The target is annotated as a heme-binding protein from Pseudomonadota, and the sequence used here may be one domain of it. The binder is a nanobody, numbered sequentially along its chain.

Target sequence: MKTLLPLTLLAASLPALAAQPDILPVKQIGLELARDIAMASVEACRKDGYNVSAVVIDRAGNLQVAMRDSLAARHTLEIAERKAGMAVMSGSDSGEFRATRADIRPELNPINGLIVMDGALPIRAAGSLIGAVGVSGAPGGDKDRACAAAALSKVEERLEFAM

Starting nanobody sequence: QVQLQESGGGLVQAGGSLRLSCAVSGSTSNIFSLDWYRQAPGKQRELVASLIFDIETDYADSVKGRFTITRDNAKNTVYLQMNSLKPEDTAVYYCHAQRFLGPRSFKTESYWGQGTQVTVSS

This is the structural model for those sequences.
């Protein structure tokens, strides 16, 4: 009770939502972390016998890393990137977005860089969205997502203690 | 420019199987999505299955493990194999295609078939 009173006095600081600064800082995923997430996604799918592409995009949706396992079909690169785009745009698991907004799939799928399908996860470092990872080529988008989830679990400490 | 014609609908008992066909003709280059939708009486049309770039499949949760979308490129035909049918699967099933209007265009068109009735009796 008493400890909350000073916090209410700080509310005026955040109502500075009246104006944004001219230059906004944003966190970006680094190449080495992106590489390791993409490789870990491919490796996780290999353990289950799946040949996939894994793509990491940054917060703006720009391609950072694209990896296609040697036997994964050519178009899995584009599909993986588009899944990741959905995760960055929505800020959520692309499968969760699909589950709630399949009704607009025909409108979104033609947009370059988007596809309403399971298989991508946002990448967050200490709560900040820094990119997304998408996977394509497993027998179902839920299995693609599981590979991405395993990769993110493998780098969990690097995400939690990122500067 | 794309024509879609469904066939294979009908009456089937619960637990049975049915295969729908969708003949695809016309300007079939640049098709990137081939889908099955369904609409039950009084309900909104819903996605059932998709084939994206001839590689990636996607299924509604309610049909996963029971339905399979495939394509025979030689016959320009898309199939929906429906197994373990339930009364809840009763609907008009629509074939849907989406294509880019050109290799350098982000503009698209959707094409719908006329639909085929599937009725699953208990």
């Amino acid at each position: 009770m008493k400890t909350l009173l000073p916090l209410t006095l700080l509310a005026a600081s955040l109502p500075a939502l009246a104006a944004q600064p001219d230059i906004l800082p944003v966190k970006q995923i680094g190449l080495e972390l992106a590489r390791d997430i993409a490789m870990a996604s491919v490796e996780a799918c290999r353990k289950d016998g799946y040949n996939v592409s894994a793509v990491v995009i940054d917060r703006a949706g720009n391609l950072q890393v694209a990896m296609r396992d040697s036997l994964a079909a050519r178009h899995t690169l584009e599909i993986a990137e588009r899944k990741a785009g959905m995760a960055v745009m929505s800020g959520s698991d692309s499968g969760e977005f699909r589950a709630t907004r399949a009704d607009i799939r025909p409108e979104l799928n033609p947009i370059n860089g988007l596809i309403v399908m399971d298989g991508a996860l946002p990448i967050r470092a200490a709560g900040s969205l820094i990119g997304a990872v998408g996977v394509s080529g497993a027998p179902g988008g839920d299995k693609d997502r599981a590979c991405a989830a395993a990769a993110l679990s493998k780098v969990e400490e690097r995400l939690e203690f990122a500067m | 420019q794309v024509q879609l014609q469904e066939s294979g609908g009908g009456l089937v008992q619960a637990g049975g199987s049915l295969r729908l066909s969708c003949a695809v003709s016309g300007s079939t280059s640049n098709i990137f999505s081939l889908d099955w939708y369904r609409q039950a009486p009084g309900k909104q049309r819903e996605l059932v299955a998709s084939l994206i770039f001839d590689i990636e499949t996607d299924y509604a949760d309610s049909v996963k493990g029971r339905f399979t979308i495939t394509r025979d490129n030689a016959k320009n035909t898309v199939y929906l194999q429906m197994n373990s049918l339930k009364p809840e699967d009763t609907a008009v099933y629509y074939c849907h295609a989406q294509r880019f209007l050109g290799p350098r265009s982000f503009k698209t068109e959707s094409y719908w078939g006329q639909g085929t009735q599937v009725t699953v009796s208990s």

The site on the target has three characters. One is a greasy patch that includes A73, I79, I115 and M117. The second is charged: R98 and R105 are positive, and K83 sits near the negative D144. The third is a loop running through P110, I111 and N112. In the starting model, the nanobody's CDR2 covers the first two, with I52, F53 and I55 on the greasy patch and E56 and D58 among the charges. Its CDR3 leans on the loop, while D35 of CDR1 pairs with the target's R105.

Structures and effects alike are computed from models of the interface; no experiment stands behind them. Each design below is compared with the current lead, the best design so far.

## Design 1: E56->Y and T57->M

What happens when two neighbors in CDR2 both become larger, uncharged side chains? The pair ranks worse, and the starting nanobody remains the current lead. E56 forms a salt bridge with the target's K83, hydrogen-bonds to S136 and packs against I79 and M117, whereas T57 only grazes M117. The new model is too uncertain to show what replaces these contacts. Y cannot supply the lost negative charge, a likely reason for the drop, though the pair doesn't separate the two replacements.

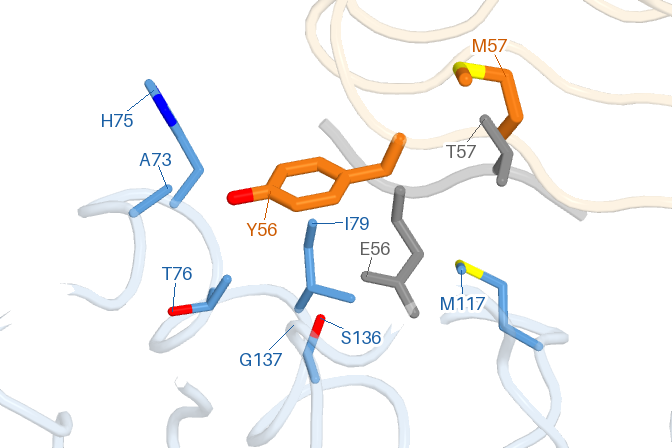
E56->Y and T57->M, with the old side chains in gray, the new ones in orange and target residues A73, H75, T76, I79, M117, S136 and G137 in blue. Only one of the repeated predictions is pictured each time, with dashes for its possible hydrogen bonds; the text counts only contacts that most of the models share.

## Design 2: E56->F

Does an aromatic ring fare differently at position 56 when T57 stays? It doesn't: F56 is predicted to be damaging on its own, and the current lead stands. The salt bridge with the target's K83 and the hydrogen bond to S136 need a polar partner, and F is purely hydrophobic. No reliable placement emerges for the new ring, so the loss of charge and polarity remains an inference.

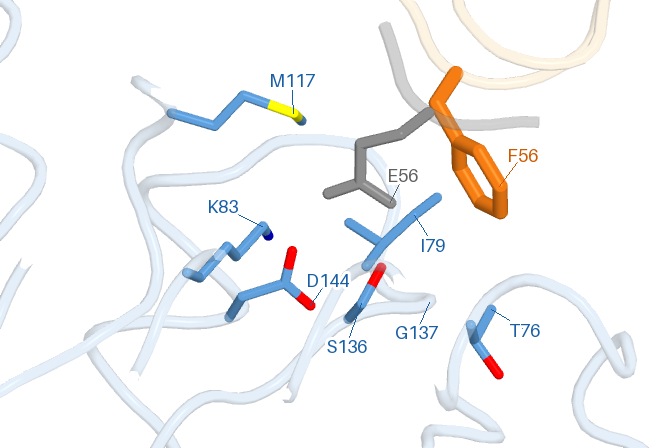
E56->F beside target residues T76, I79, K83, M117, S136, G137 and D144.

## Design 3: E56->K

Position 56 lies near both a positive and a negative target residue. Could a positive side chain work there? This replacement also ranks worse and is not carried forward. E56 sits uncomfortably close to the target's D144, which K might be expected to welcome, but K also gives up the attraction to K83 and puts like charge near it. That second effect may dominate, although the model cannot place K56 with confidence.

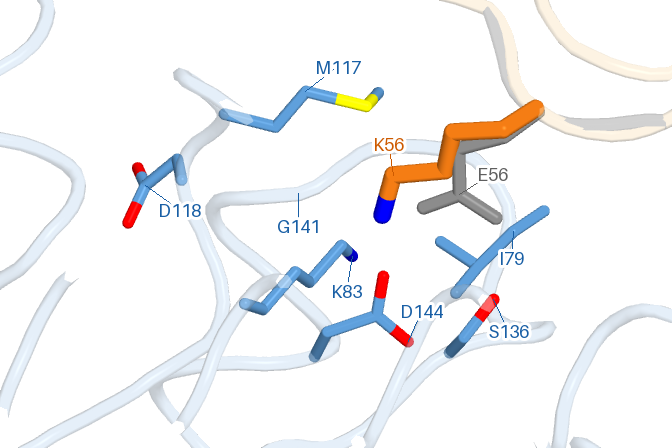
E56->K, laid onto the earlier design's pose, with target residues I79, K83, M117, D118, S136, G141 and D144.

## Design 4: T108->G

What if a CDR3 residue gives up its side chain altogether? G108 is predicted to be advantageous, and this design becomes the current lead. T108 packs against the target's P110, while G108 has only a slight touch there. The gain therefore doesn't come from added contact at this position. G is small and flexible, which may let the loop settle more easily.

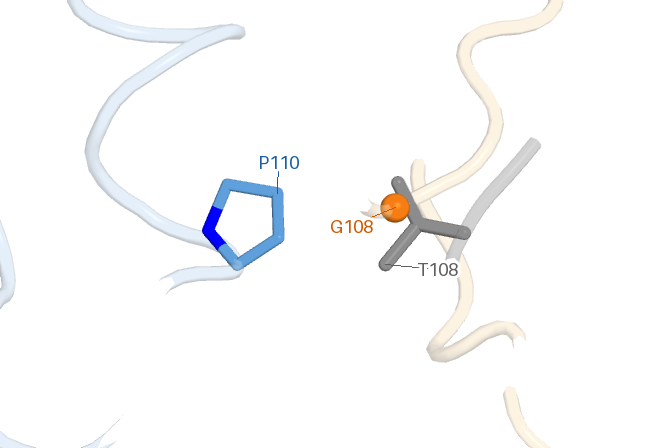
T108->G beside target residue P110.

## Design 5: Y59->D and F106->Y

How does the current lead respond when CDR2 gains an acid at position 59 and CDR3 gains a hydroxyl at position 106? It ranks far better, so both replacements are kept. Yet the local contacts change little. The backbone of residue 59 keeps its hydrogen bond to the target's R98, and residue 106 still only brushes I111, now touching E107 as well. Elsewhere, the binder's F100 comes to pack on R82. These contacts don't account for so large a gain, nor can it be divided between the two replacements.

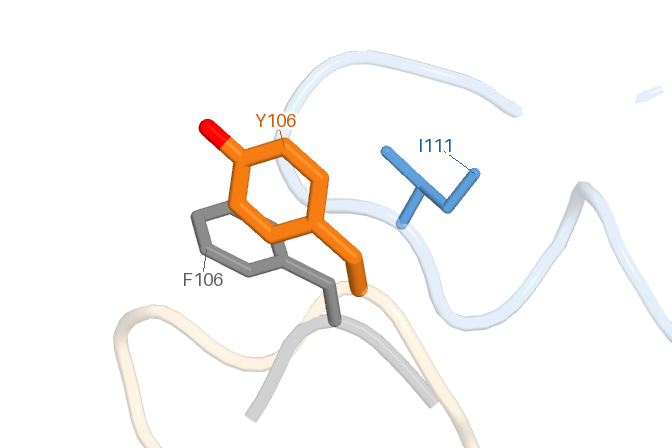
F106->Y beside target residue I111.

## Design 6: F32->M and S50->G

Can the binder afford to trim F32 in CDR1 and S50 in CDR2 together? The pair ranks better and becomes the current lead. F32 packs on the target's N109 and P110; M32 makes only light contact with R82 and N109. S50 gives up its hydrogen bond to R105. In exchange, D35 now shows a salt bridge with R105, and Y37 hydrogen-bonds to R105 and packs on P106. Q98 loses its contacts with P106, however. Smaller side chains may let neighbors reach R105, but the pair leaves the credit shared.

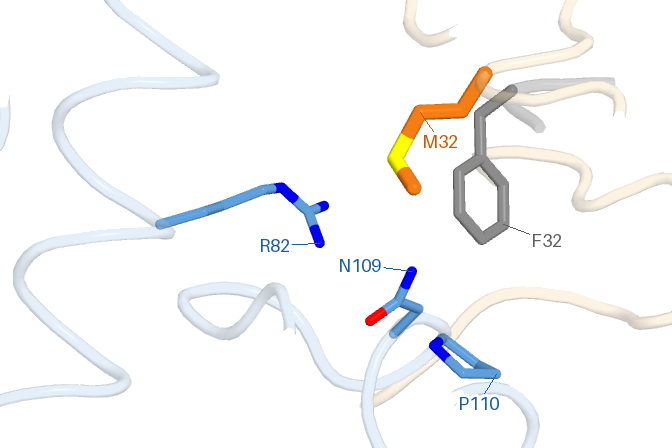
F32->M beside target residues R82, N109 and P110.

## Design 7: S110->I

Would a greasy side chain near the end of CDR3 help against a proline-rich stretch? It is tolerated but brings no clear benefit, so the current lead keeps S110. S110 lightly touches the target's P106 and P110, while I110 packs properly on P110. The side chain of Q98 also gains a hydrogen bond to the backbone of N109. Hydrophobic contact suits proline, yet these additions don't translate into a better ranking, and the contacts don't say why.

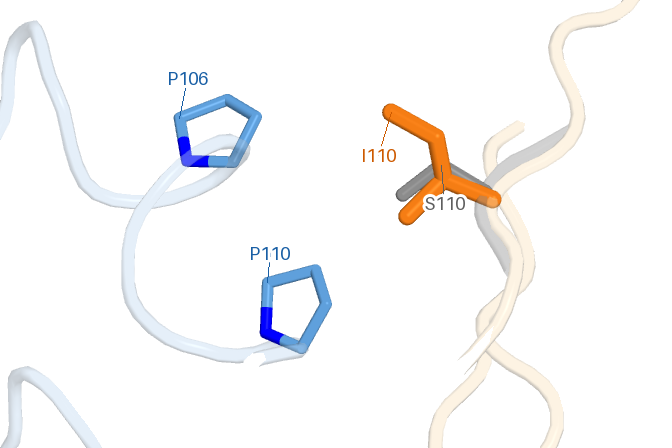
S110->I beside target residues P106 and P110.

## Design 8: D58->Y

What does a large aromatic do in place of the acid at position 58 of CDR2? It is predicted to be severely damaging, and the current lead is unchanged. D58 forms salt bridges with both R98 and R105 of the target and packs on M117. Y has no negative charge to offer two arginines, which probably matters more than its extra surface. The model gives no dependable position for Y58.

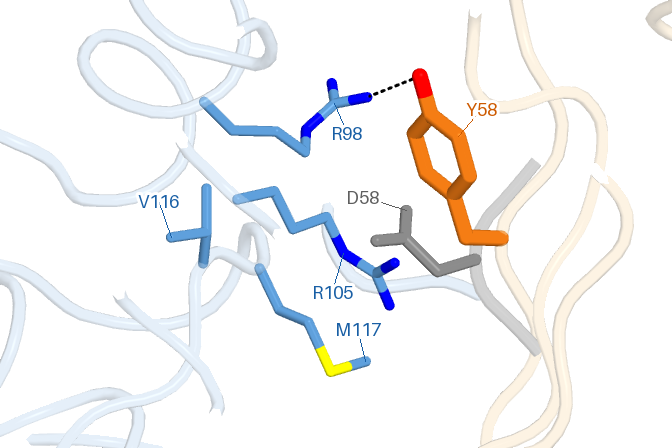
D58->Y beside target residues R98, R105, V116 and M117.

## Design 9: D58->S and G108->D

Does a small polar residue suit position 58 better, here alongside an acid at position 108? This design ranks far worse, and neither replacement is kept. S58 cannot form the salt bridges that D58 makes with the target's R98 and R105. G108, meanwhile, holds a backbone-to-backbone hydrogen bond with P110, and its fate is unclear because the new model is unreliable. Lost charge at 58 is a plausible cause, but the harm could come from either replacement or both.

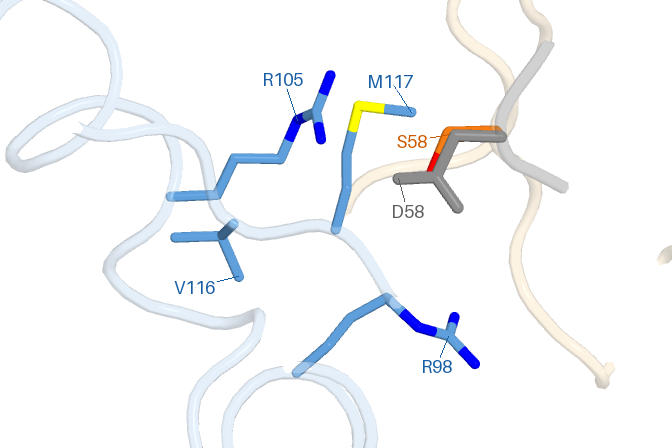
D58->S beside target residues R98, R105, V116 and M117.

## Design 10: D58->N and F100->G

N closely resembles D in shape. Is that enough at position 58 when F100 in CDR3 also becomes G? The pair is predicted to be strongly damaging, and the current lead stays. N58 lacks the charge that D58 uses to pair with the target's two arginines. F100 touches R82 and N112 only lightly, so less contact is at stake there. Still, without a trustworthy new pose, this pair alone cannot assign the blame.

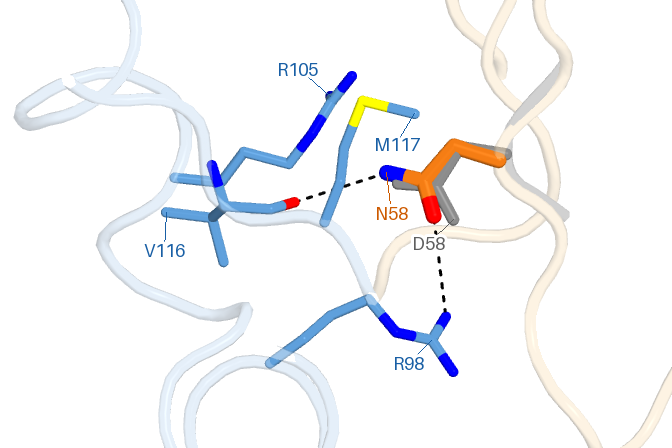
D58->N beside target residues R98, R105, V116 and M117.

## Design 11: Q98->N

What changes when a CDR3 side chain keeps its amide but becomes one carbon shorter? N98 ranks better and joins the current lead. Both Q98 and N98 pack on the target's P110, so the direct contact is preserved. Around it, Y37 now packs on R105, D58 on R98 and H96 on P106. The shorter side chain may allow this closer arrangement.

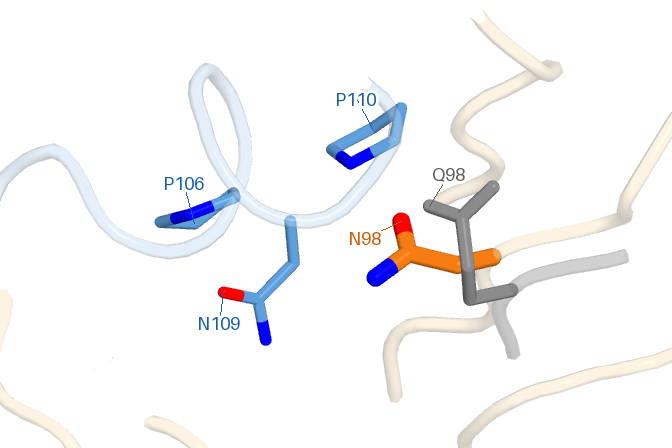
Q98->N beside target residues P106, N109 and P110.

## Design 12: S105->R and K107->Y

Can two CDR3 positions take much bulkier side chains at once? They are tolerated, but the design ranks level with the current lead, which is retained. The binder's R105 keeps the backbone hydrogen bond to the target's N112 that S105 makes. K107 packs on P110 and I111, while Y107 reaches only I111. P103 gains a backbone hydrogen bond to N112, but Y106 loses its packing on I111. Gains and losses may simply offset each other.

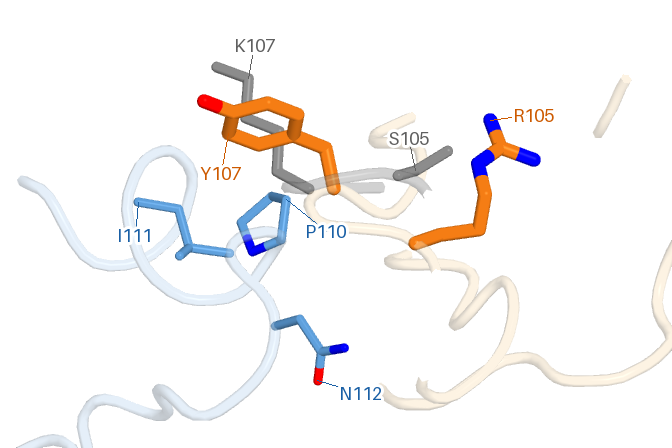
S105->R and K107->Y beside target residues P110, I111 and N112.

## Design 13: Y106->L and G108->S

What if position 106 loses its aromatic ring while G108 regains a small side chain? The result is predicted to be highly damaging, and the current lead remains. Y106 packs on the target's I111 and shares a backbone-to-backbone hydrogen bond with N112; L106 holds no lasting contact. S108 packs on P110 but no longer shows G108's backbone hydrogen bond. Y37 also loses its contacts with R105. Losing the aromatic ring may contribute, but the two replacements cannot be told apart.

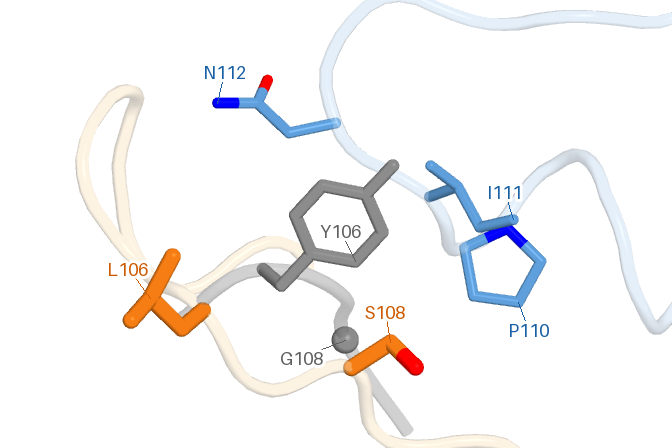
Y106->L and G108->S beside target residues P110, I111 and N112.

## Design 14: D58->N

And if N replaces D58 with nothing else altered? The design still ranks far worse, and D58 stays in the current lead. N58 packs on the target's M117 and its side chain hydrogen-bonds to the backbone of V116, but both salt bridges, with R98 and R105, are gone. D35 and Y37 lose their contacts with R105 too. Since N and D are similar in size, the missing charge is the likeliest explanation.

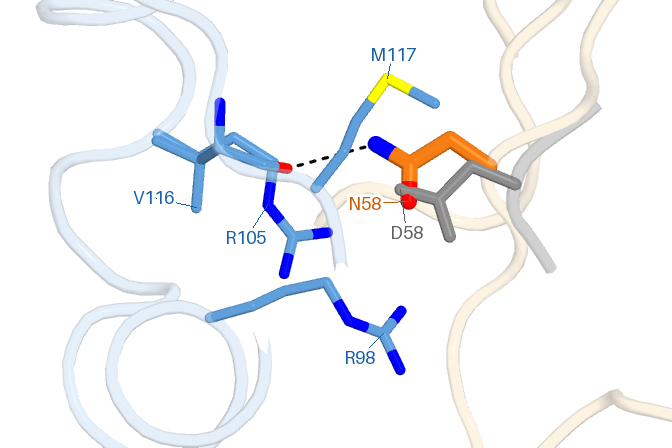
D58->N as a single replacement beside target residues R98, R105, V116 and M117.

## Design 15: D58->E and Y106->F

Is a negative charge at position 58 sufficient, if E takes over from D while Y106 becomes F? This pair, too, is predicted to be severely damaging, and the current lead holds. E58 keeps the salt bridges with the target's R98 and R105 and the packing on M117. F106, however, loses Y106's contacts with I111 and N112, Y37 lets go of R105, and R45 loses its salt bridge with E107. New contacts from K64 and N98 don't compensate. E is longer than D and may disturb the fit, but F106 could equally be responsible.

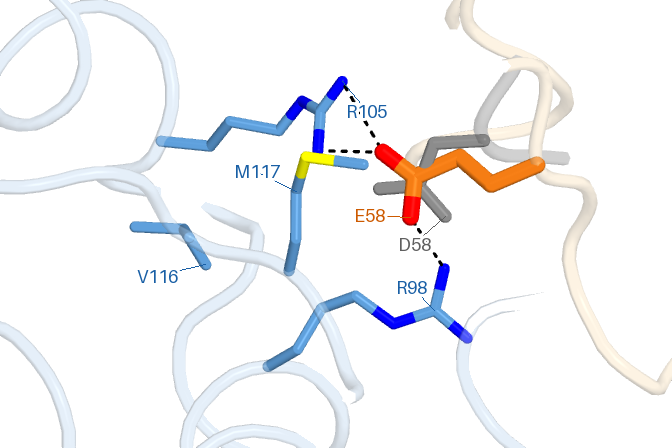
D58->E beside target residues R98, R105, V116 and M117.

## The best design and its lessons

The best design overall is the one reached with Q98->N. It also carries F32->M, S50->G, Y59->D, F106->Y and T108->G, and it ranks far better than the starting nanobody.

Final nanobody sequence: QVQLQESGGGLVQAGGSLRLSCAVSGSTSNIMSLDWYRQAPGKQRELVAGLIFDIETDDADSVKGRFTITRDNAKNTVYLQMNSLKPEDTAVYYCHANRFLGPRSYKGESYWGQGTQVTVSS

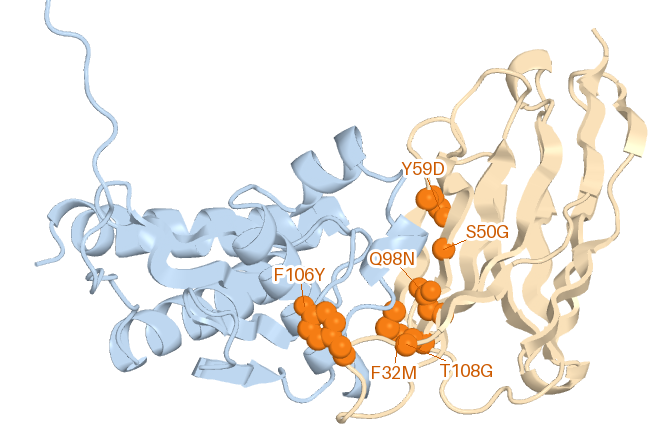
The whole final complex, with the target in pale blue, the binder in pale orange and the side chains that differ from the start as orange spheres.

What does this target want from a binder? The predictions favor acids in CDR2. At position 56, E answers the target's K83 and S136, and Y, F and K all rank worse, though Y was tried only with M57. At position 58, D faces R98 and R105. Y and N each fail alone, so an uncharged side chain is best avoided there; E remains unsettled because it came with F106. Around these acids, I52, F53 and I55 supply greasy contact in the model, and D35 and Y37 engage R105, but none of these five was varied.

In CDR3, the predictions favor a close, compact fit along P110, I111 and N112. G suits position 108 better than T, and N suits 98 better than Q. Y at 106 looks worth keeping, although its gain and the failures of L and F all came in pairs. Extra bulk at 105, 107 and 110 seems acceptable but unrewarded. Whether any of these designs truly binds remains to be tested.